Reshaping a nanobody against a DjlA domain protein

The starting design is a nanobody that lays its three binding loops, CDR1 to CDR3, and part of its framework across a largely helical surface. Its target is a co-chaperone DjlA N-terminal domain-containing protein from a Deltaproteobacteria bacterium. Every structure and binding outcome here is computed, not measured.

Target: MQIDNIQLMAIIMQVLGVDGNLTDDEIEAIEGEAMLLGIDDKGFKKVINLINKTEDAKDILKGIDAFDEKLFTMQEIYKVLHSKNKISKLEREAAEWIRESLKLSDKVAKRLETIVKKMKKLSSELDALYSQCKI

Starting nanobody: EVQLVESGGGLVQAGGFLRLSCELRGSIFDTLASAWFRQAPGKEREFVAGMGAFPVYAEFVKGRFTISRDNAKSTVYLQMSSLKPEDTAIYFCARLVIKRTGGRLSYFTYWGRGTQVTVSS

Computed backbone of the complex, before any changes:
């Protein structure tokens, strides 16, 4: 599986910035995802350039054709959305537009989102256990 | 100095159309997203439409408005059709600029002064 990390970051930022505004939670999510994808300052500039150069909305998804690429794209979107306290209706609609445009089935995507939520819950439980040692 | 210059507002009959324009002037930063908001008297400012790479619309738009951009002109448009008296408001352009320098994220939303749209019955 080979997804362009510049492209993936651009897709995620479009979902988070969909209403032309960013919250502190969304800034934290952007910083975290950039770190995970290895996006440095030069890479971030490439991400913004890609967004600004896209004339046809579906072109931002160009080349994401294999099932595992589609799955990973949606996995990262759901992971970022669920890292926040609240997911807005507009963010949900943007994520749904991407799923439909990738032609990933609704059933697979719903199962994936459930898995992402469970992974977050387990990670939080583990973090809580480690925090008990601080005292 | 960075300015958003809105134009295209005015008085129009119900069922009519207008095209709003929002030109970014001055030093141009990388834009993550552009958006249109509106505010009717005595009401809170509400989201109308936004776009970065793809457009998003408030539900009340119901296919009547189209957001678009022309990157060569640094301009964002709102094509409005099937206008209703309920669309009467001041329409504001917003642009969210974001960049990362020295490992630090900076962002800022620029707002225009707004343009009046009045839809008569």
């Amino acid at each position: 599986m080979q997804i362009d990390n510049i492209q993936l970051m651009a897709i995620i930022m479009q979902v988070l910035g969909v209403d032309g505004n960013l919250t502190d939670d969304e800034i934290e999510a952007i910083e975290g995802e950039a770190m995970l994808l290895g996006i440095d300052d030069k890479g971030f500039k490439k991400v913004i350039n890609l967004i600004n150069k896209t004339e046809d909305a579906k072109d931002i998804l160009k080349g994401i054709d294999a099932f595992d690429e589609k799955l990973f794209t949606m996995q990262e979107i759901y992971k970022v959305l669920h890292s926040k306290n609240k997911i807005s209706k507009l963010e949900r609609e943007a994520a749904e537009w991407i799923r439909e445009s990738l032609k990933l089935s609704d059933k697979v995507a719903k199962r994936l989102e459930t898995i992402v939520k469970k992974m977050k819950k387990l990670s939080s439980e583990l973090d809580a256990l480690y925090s008990q040692c601080k005292i | 100095e960075v300015q958003l210059v809105e134009s295209g507002g005015g008085l129009v009959q119900a069922g009519g159309f207008l095209r709003l324009s929002c030109e970014l002037r001055g030093s141009i930063f990388d834009t993550l997203a552009s958006a249109w908001f509106r505010q009717a008297p005595g009401k809170e400012r509400e989201f109308v439409a936004g776009m970065g790479a793809f457009p998003v619309y408030a539900e009340f738009v119901k296919g009547r408005f189209t957001i678009s951009r022309d990157n060569a002109k640094s301009t964002v448009y709102l094509q409005m059709s099937s206008l209703k008296p309920e669309d009467t408001a001041i329409y504001f352009c917003a642009r969210l600029v974001i960049k990362r320098t020295g490992g630090r994220l900076s962002y800022f939303t620029y707002w225009g002064r707004g343009t009046q749209v009045t839809v008569s019955s």

Residues are numbered sequentially along each chain, without an antibody scheme. CDR1 and CDR2 make backbone hydrogen bonds to target Q14, while binder F54 and V56 cover a hydrophobic patch that includes target V18, L90, A94 and W97. CDR3 stretches from the target's G20 loop to its D41, F44 and I48. In the framework, F47 meets target D19 and L90, and R69 and N71 bond to the backbone around target N52.

Each variant is built on and compared with the reference, the best design so far.

1. What does G103A do in CDR3? Prediction: The calculation disfavors it. The glycine backbone hydrogen-bonds to target D41, and with alanine the binder cannot be placed reliably. The contacts do not explain why one methyl group matters.

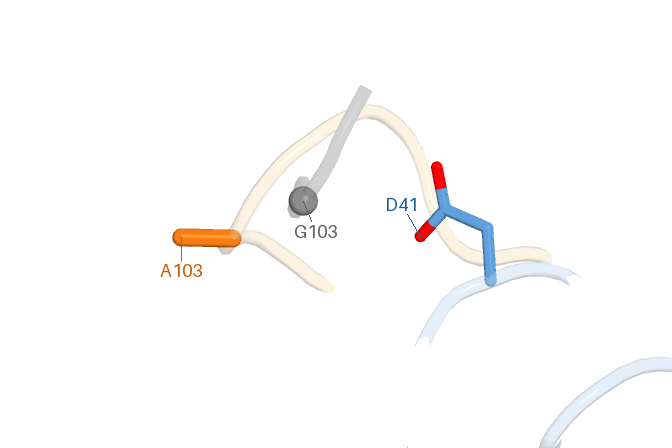
G103A beside target D41, with the old side chain gray, the new one orange and target residues blue. Throughout, dashed lines are the polar contacts of just the one model drawn; the text counts only contacts that most of the models share.

2. How do the CDR3 changes L96M and G103S fare together? Prediction: The calculation has no real preference, so the reference stays. Leucine covers target G20, N21 and L22, whereas methionine keeps only G20. Serine gives up the bond to target D41 and grazes E31. Binder L105 loses target I27, but a new bond from binder Y107 to the target's G20 backbone may compensate.

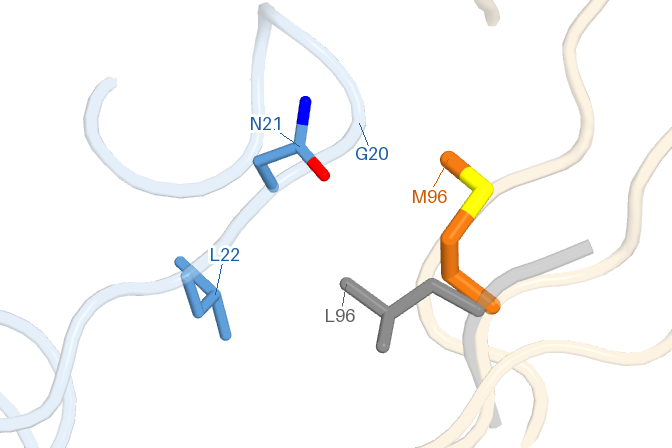
L96M with target G20, N21 and L22.

3. What about T31R in CDR1 with T101K in CDR3? Prediction: The pair is strongly disfavored. In the reference, the T31 backbone bonds to target N52 and T101 only brushes target D41. Both replacements are long and positively charged, but the variant's pose is uncertain and neither can be singled out.

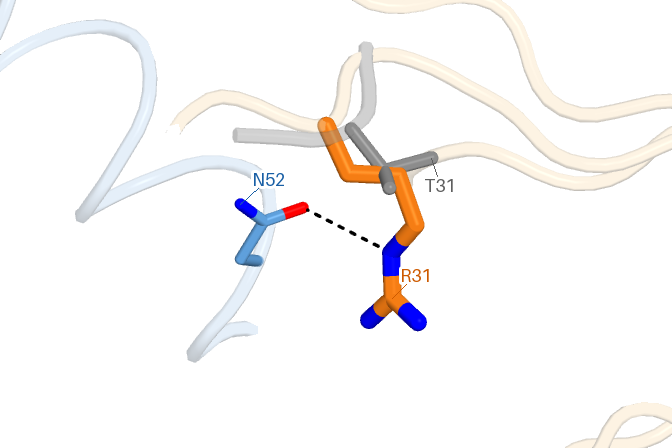
T31R beside target N52.

4. What follows from G52T in CDR2 plus G103H in CDR3? Prediction: This variant is disfavored. The glycines make backbone bonds to target Q14 and D41, respectively. Added side chains may crowd these spots, though there is no dependable pose to confirm it.

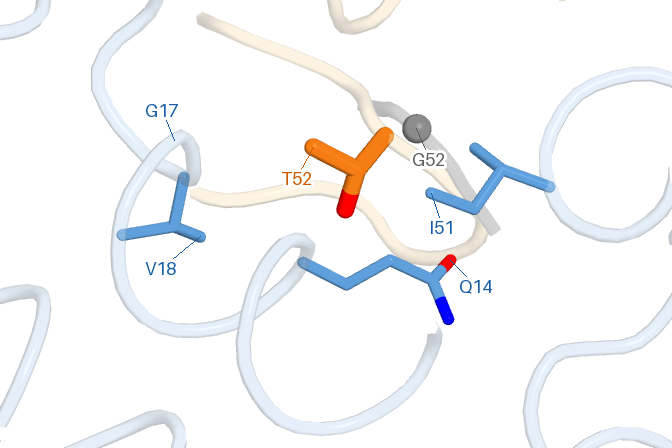
G52T among target Q14, G17, V18 and I51.

5. What happens with T31N in CDR1 and I98R in CDR3? Prediction: The calculation heavily disfavors the combination. T31 bonds to target N52 through its backbone, and the isoleucine lies against target M13, F44 and I48. Arginine's charge probably suits that oily patch poorly, but the new pose is unreliable and the changes are not tested separately.

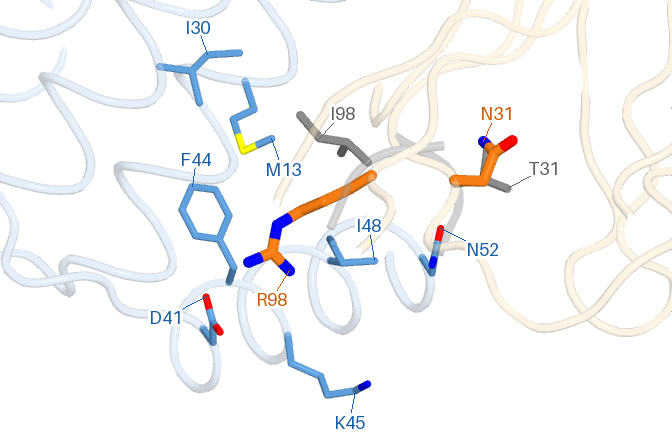
I98R and T31N with target M13, F44, I48 and N52.

6. And G52D alone? Prediction: It is strongly disfavored. Glycine's backbone bond to target Q14 gives way to an uncertain arrangement. Since both variants that replace this glycine do poorly, space here may be tight, and burying a charge could add to the cost.

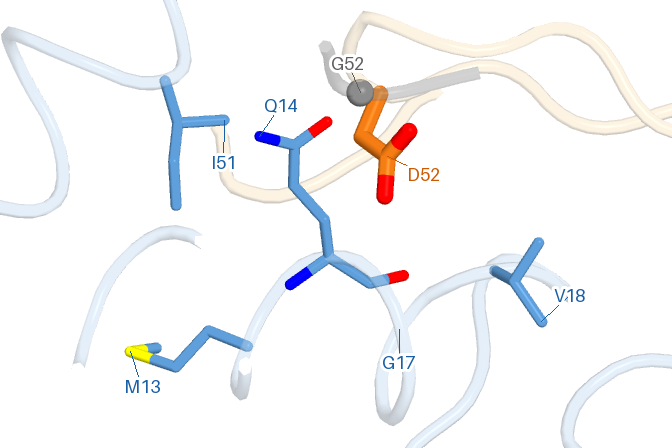
G52D with target Q14, G17, V18 and I51.

7. How does L32F in CDR1 compare? Prediction: It comes out about level and is not kept. Phenylalanine preserves leucine's contact with target M13 and its backbone bond to Q14, and adds target G17, L22 and I51. The ring apparently fits, but extra contacts need not improve predicted binding.

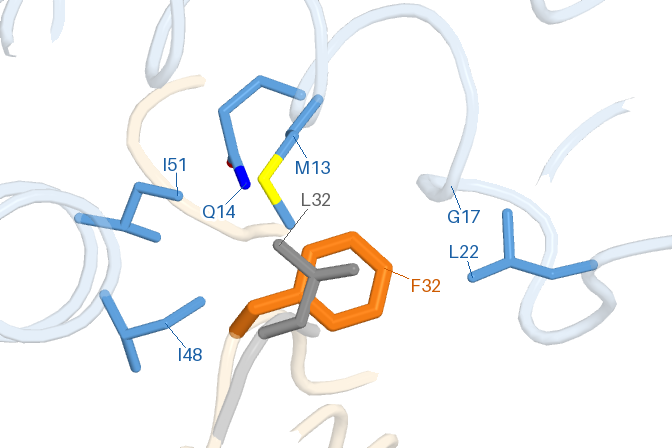
L32F with target M13, Q14, G17, L22 and I51.

8. What is the effect of V56L in CDR2? Prediction: It is favored by the calculation and becomes the reference. Valine rests against target V18 and L90, while leucine keeps V18 and extends to target E93 and A94. The longer hydrophobic side chain probably spans the gap to that helix better.

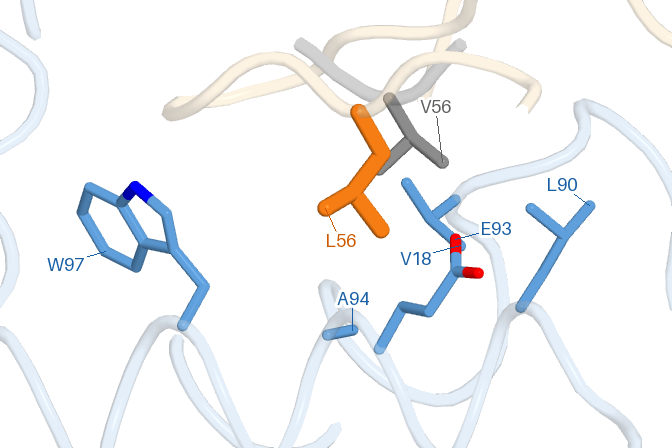
V56L with target V18, L90, E93 and A94.

9. What do R100I and Y107L do in CDR3? Prediction: Together they are disfavored. Isoleucine keeps target F44 and meets D41, but cannot make arginine's hydrogen bond to the target's I39 backbone. Leucine, like tyrosine, covers target L22 and I27. Binder I98 also loses target M13 and F44. Neither change can be blamed alone.

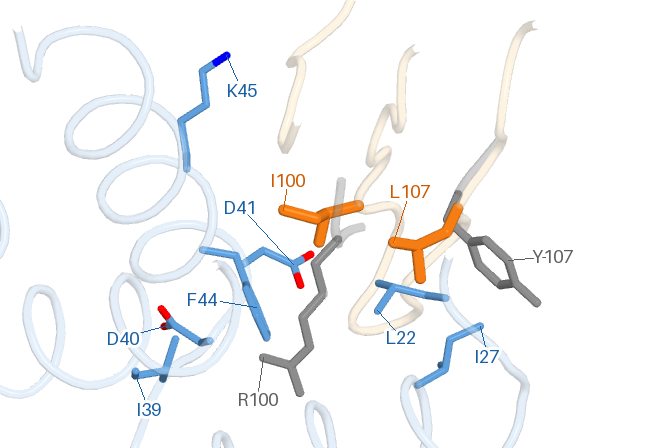
R100I and Y107L with target L22, I27, I39, D41 and F44.

10. How about T101Y in CDR3? Prediction: The calculation disfavors it. Threonine and the much larger tyrosine both merely skim target D41, so the contacts leave this result unexplained.

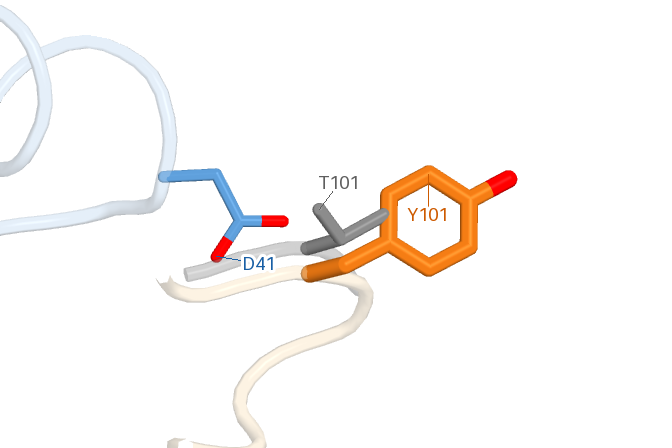
T101Y beside target D41.

11. What does L32K do in CDR1? Prediction: It is disfavored by a wide margin. Leucine sits against target M13, with its backbone bonded to Q14, while lysine yields no trustworthy pose. Given that phenylalanine is tolerated, the likely problem is charge in a hydrophobic spot.

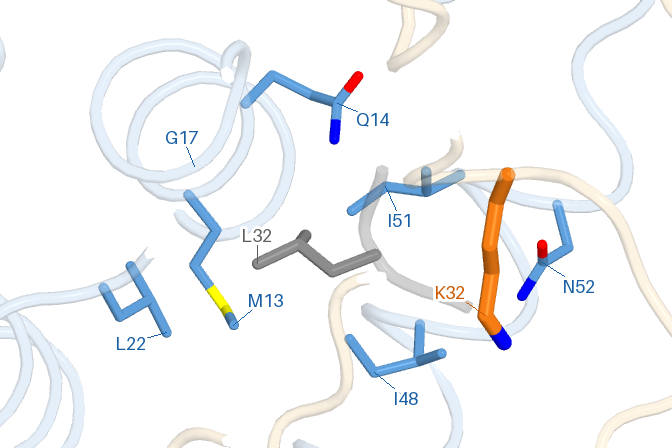
L32K laid onto the reference pose, with target M13, Q14, L22 and I51.

12. How does L105W in CDR3 fare? Prediction: The calculation favors it, making it the new reference. Leucine touches target I27, I30, E31 and F44. Tryptophan instead lies against target F44 and I48 and hydrogen-bonds to D41, so its large ring and polar NH seem to suit this mixed surface. Elsewhere, binder A35 and F37 gain target D19, binder R100 trades its bond to target I39 for contact with D41, and binder I98 loses target M13 and F44.

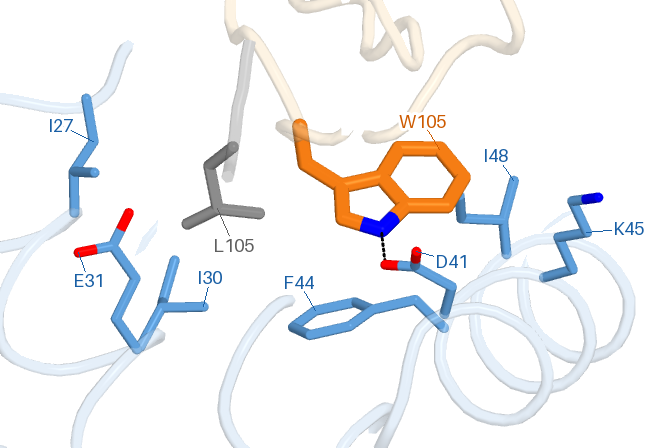
L105W with target I27, D41, F44 and I48.

13. What comes of A94Q in the binder's CDR3? Prediction: This change is strongly disfavored. Alanine hardly reaches target G20, while glutamine presses against it and bonds to its backbone. Binder P55 gains target A57, but binder A35 and F37 lose target D19. The longer side chain may push that part of the interface apart despite its new bond.

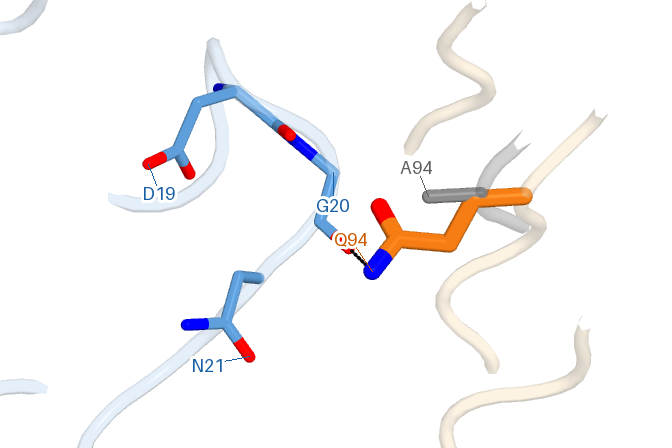
A94Q with target D19, G20 and N21.

14. And L56A in CDR2? Prediction: The calculation sharply disfavors it. In this reference, leucine spans target V18, L90, E93 and A94, whereas alanine reaches only V18. Binder D30, A35 and F37 also lose contacts, though binder L32 and I98 gain some. The progression from alanine through valine to leucine suggests that hydrophobic reach matters here.

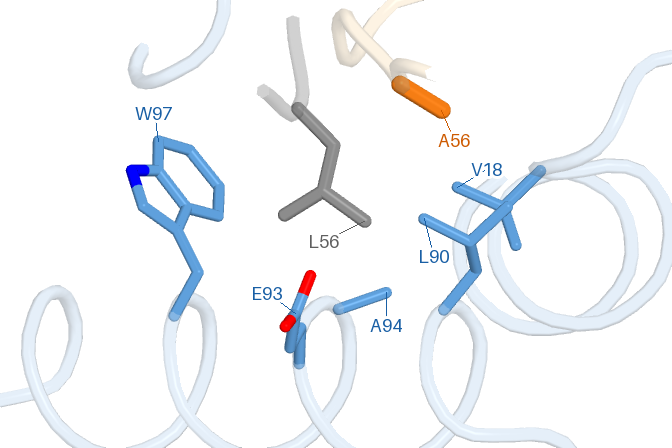
L56A with target V18, L90, E93 and A94.

15. What happens next door with Y57R? Prediction: It is heavily disfavored. Tyrosine only grazes target E93, and the arginine variant has no reliable placement. The contacts offer no explanation, although the ring might support the nanobody's own structure.

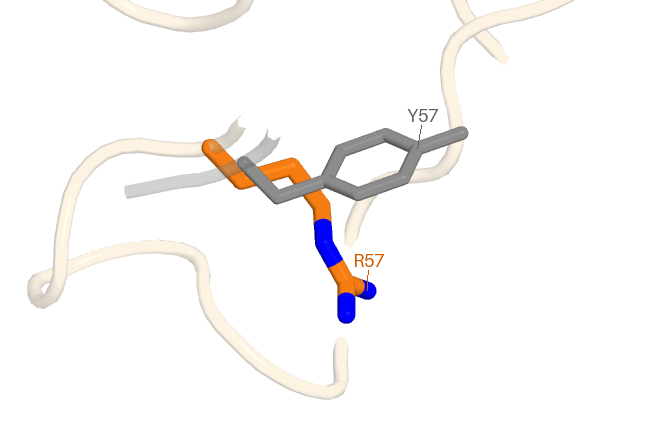
Y57R, with no target residue near enough to draw.

16. How does W105V compare? Prediction: Valine is strongly disfavored. Tryptophan's bond to target D41 and its contacts with F44 and I48 vanish, and valine finds no lasting partner. Binder R100 and Y107 gain contacts, but binder G52 and R69 lose bonds to target Q14 and N52, respectively. Valine is probably too short for a gap that leucine and tryptophan both cross.

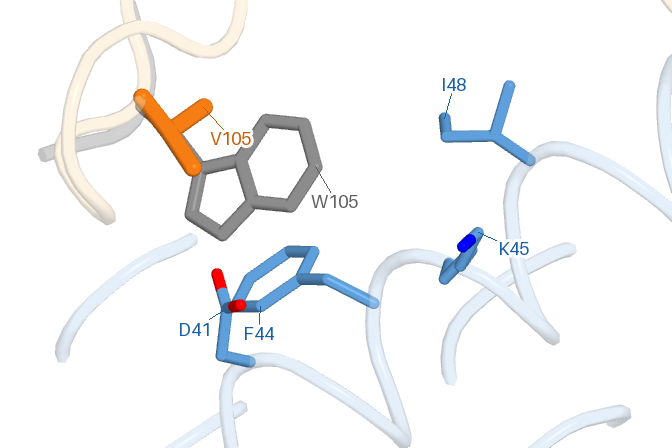
W105V with target D41, F44, K45 and I48.

17. What does A33R do in CDR1? Prediction: The calculation is roughly neutral, and the reference stands. Alanine just brushes target G17, while arginine lies along G17 and V18 and bonds to the target backbone at Q14, L16 and G17. Binder L32 and G52, however, lose their backbone bonds to target Q14, so gains and losses may cancel.

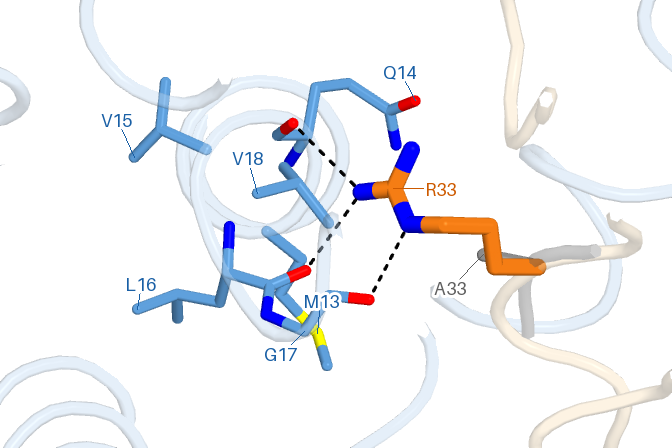
A33R with target Q14, L16, G17 and V18.

18. What about T31I in CDR1 with R100F in CDR3? Prediction: The pair is favored and becomes the reference. Isoleucine loses threonine's backbone bond to target N52 and only skims I51 and N52. Phenylalanine stays against target D41 without arginine's salt bridge. These contacts do not explain the gain, and neither change can take sole credit.

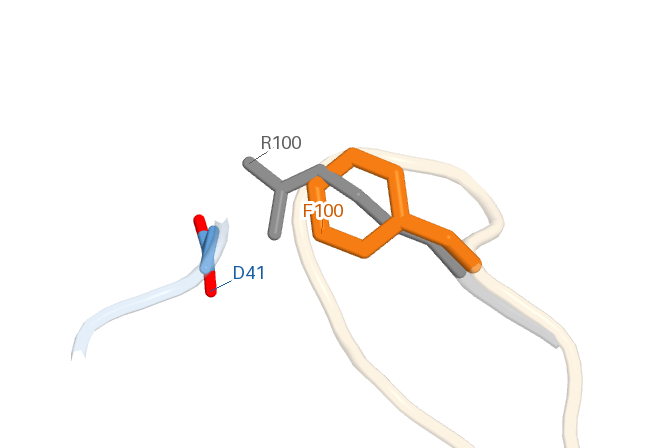
R100F beside target D41.

The best design overall carries T31I, V56L, R100F and L105W. The calculation strongly favors it over the start, and its predicted interface is confident.

Final nanobody: EVQLVESGGGLVQAGGFLRLSCELRGSIFDILASAWFRQAPGKEREFVAGMGAFPLYAEFVKGRFTISRDNAKSTVYLQMSSLKPEDTAIYFCARLVIKFTGGRWSYFTYWGRGTQVTVSS

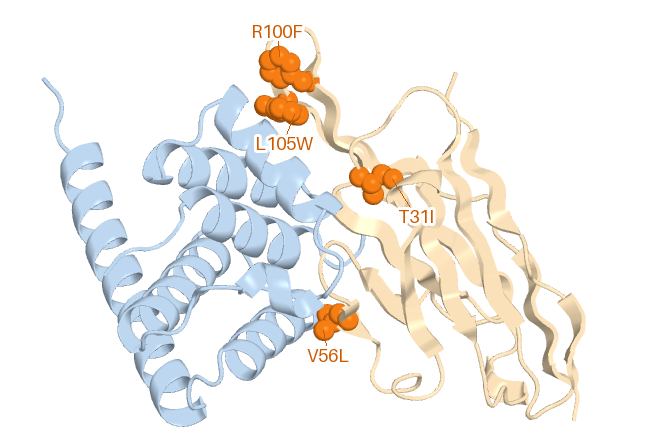
The final complex, with the target pale blue, the binder pale orange and side chains that differ from the start as orange spheres.

What does this target want from a binder? The predictions favor side chains with enough reach at two binder positions: leucine at 56, spanning target V18 and the helix around E93, and tryptophan at 105, covering target F44 while bonding to D41. They also favor I31 and F100 as a pair. Around these, binder L32, F47, F54, L96, I98 and Y107 supply hydrophobic contact, while the backbones of L32 and A53 bond to target Q14, and framework R69 and N71 hold the target backbone near N52.

The predictions favor keeping binder position 32 hydrophobic, glycine at 52, alanine at 94, tyrosine at 57 and threonine at 101, and no variant that replaces G103 comes out ahead. They disfavor short side chains at 56 and 105, and the charged ones tried at 32, 52, 57 and possibly 98. Extra hydrogen bonds alone do not guarantee better predicted binding, especially when existing contacts are lost in exchange.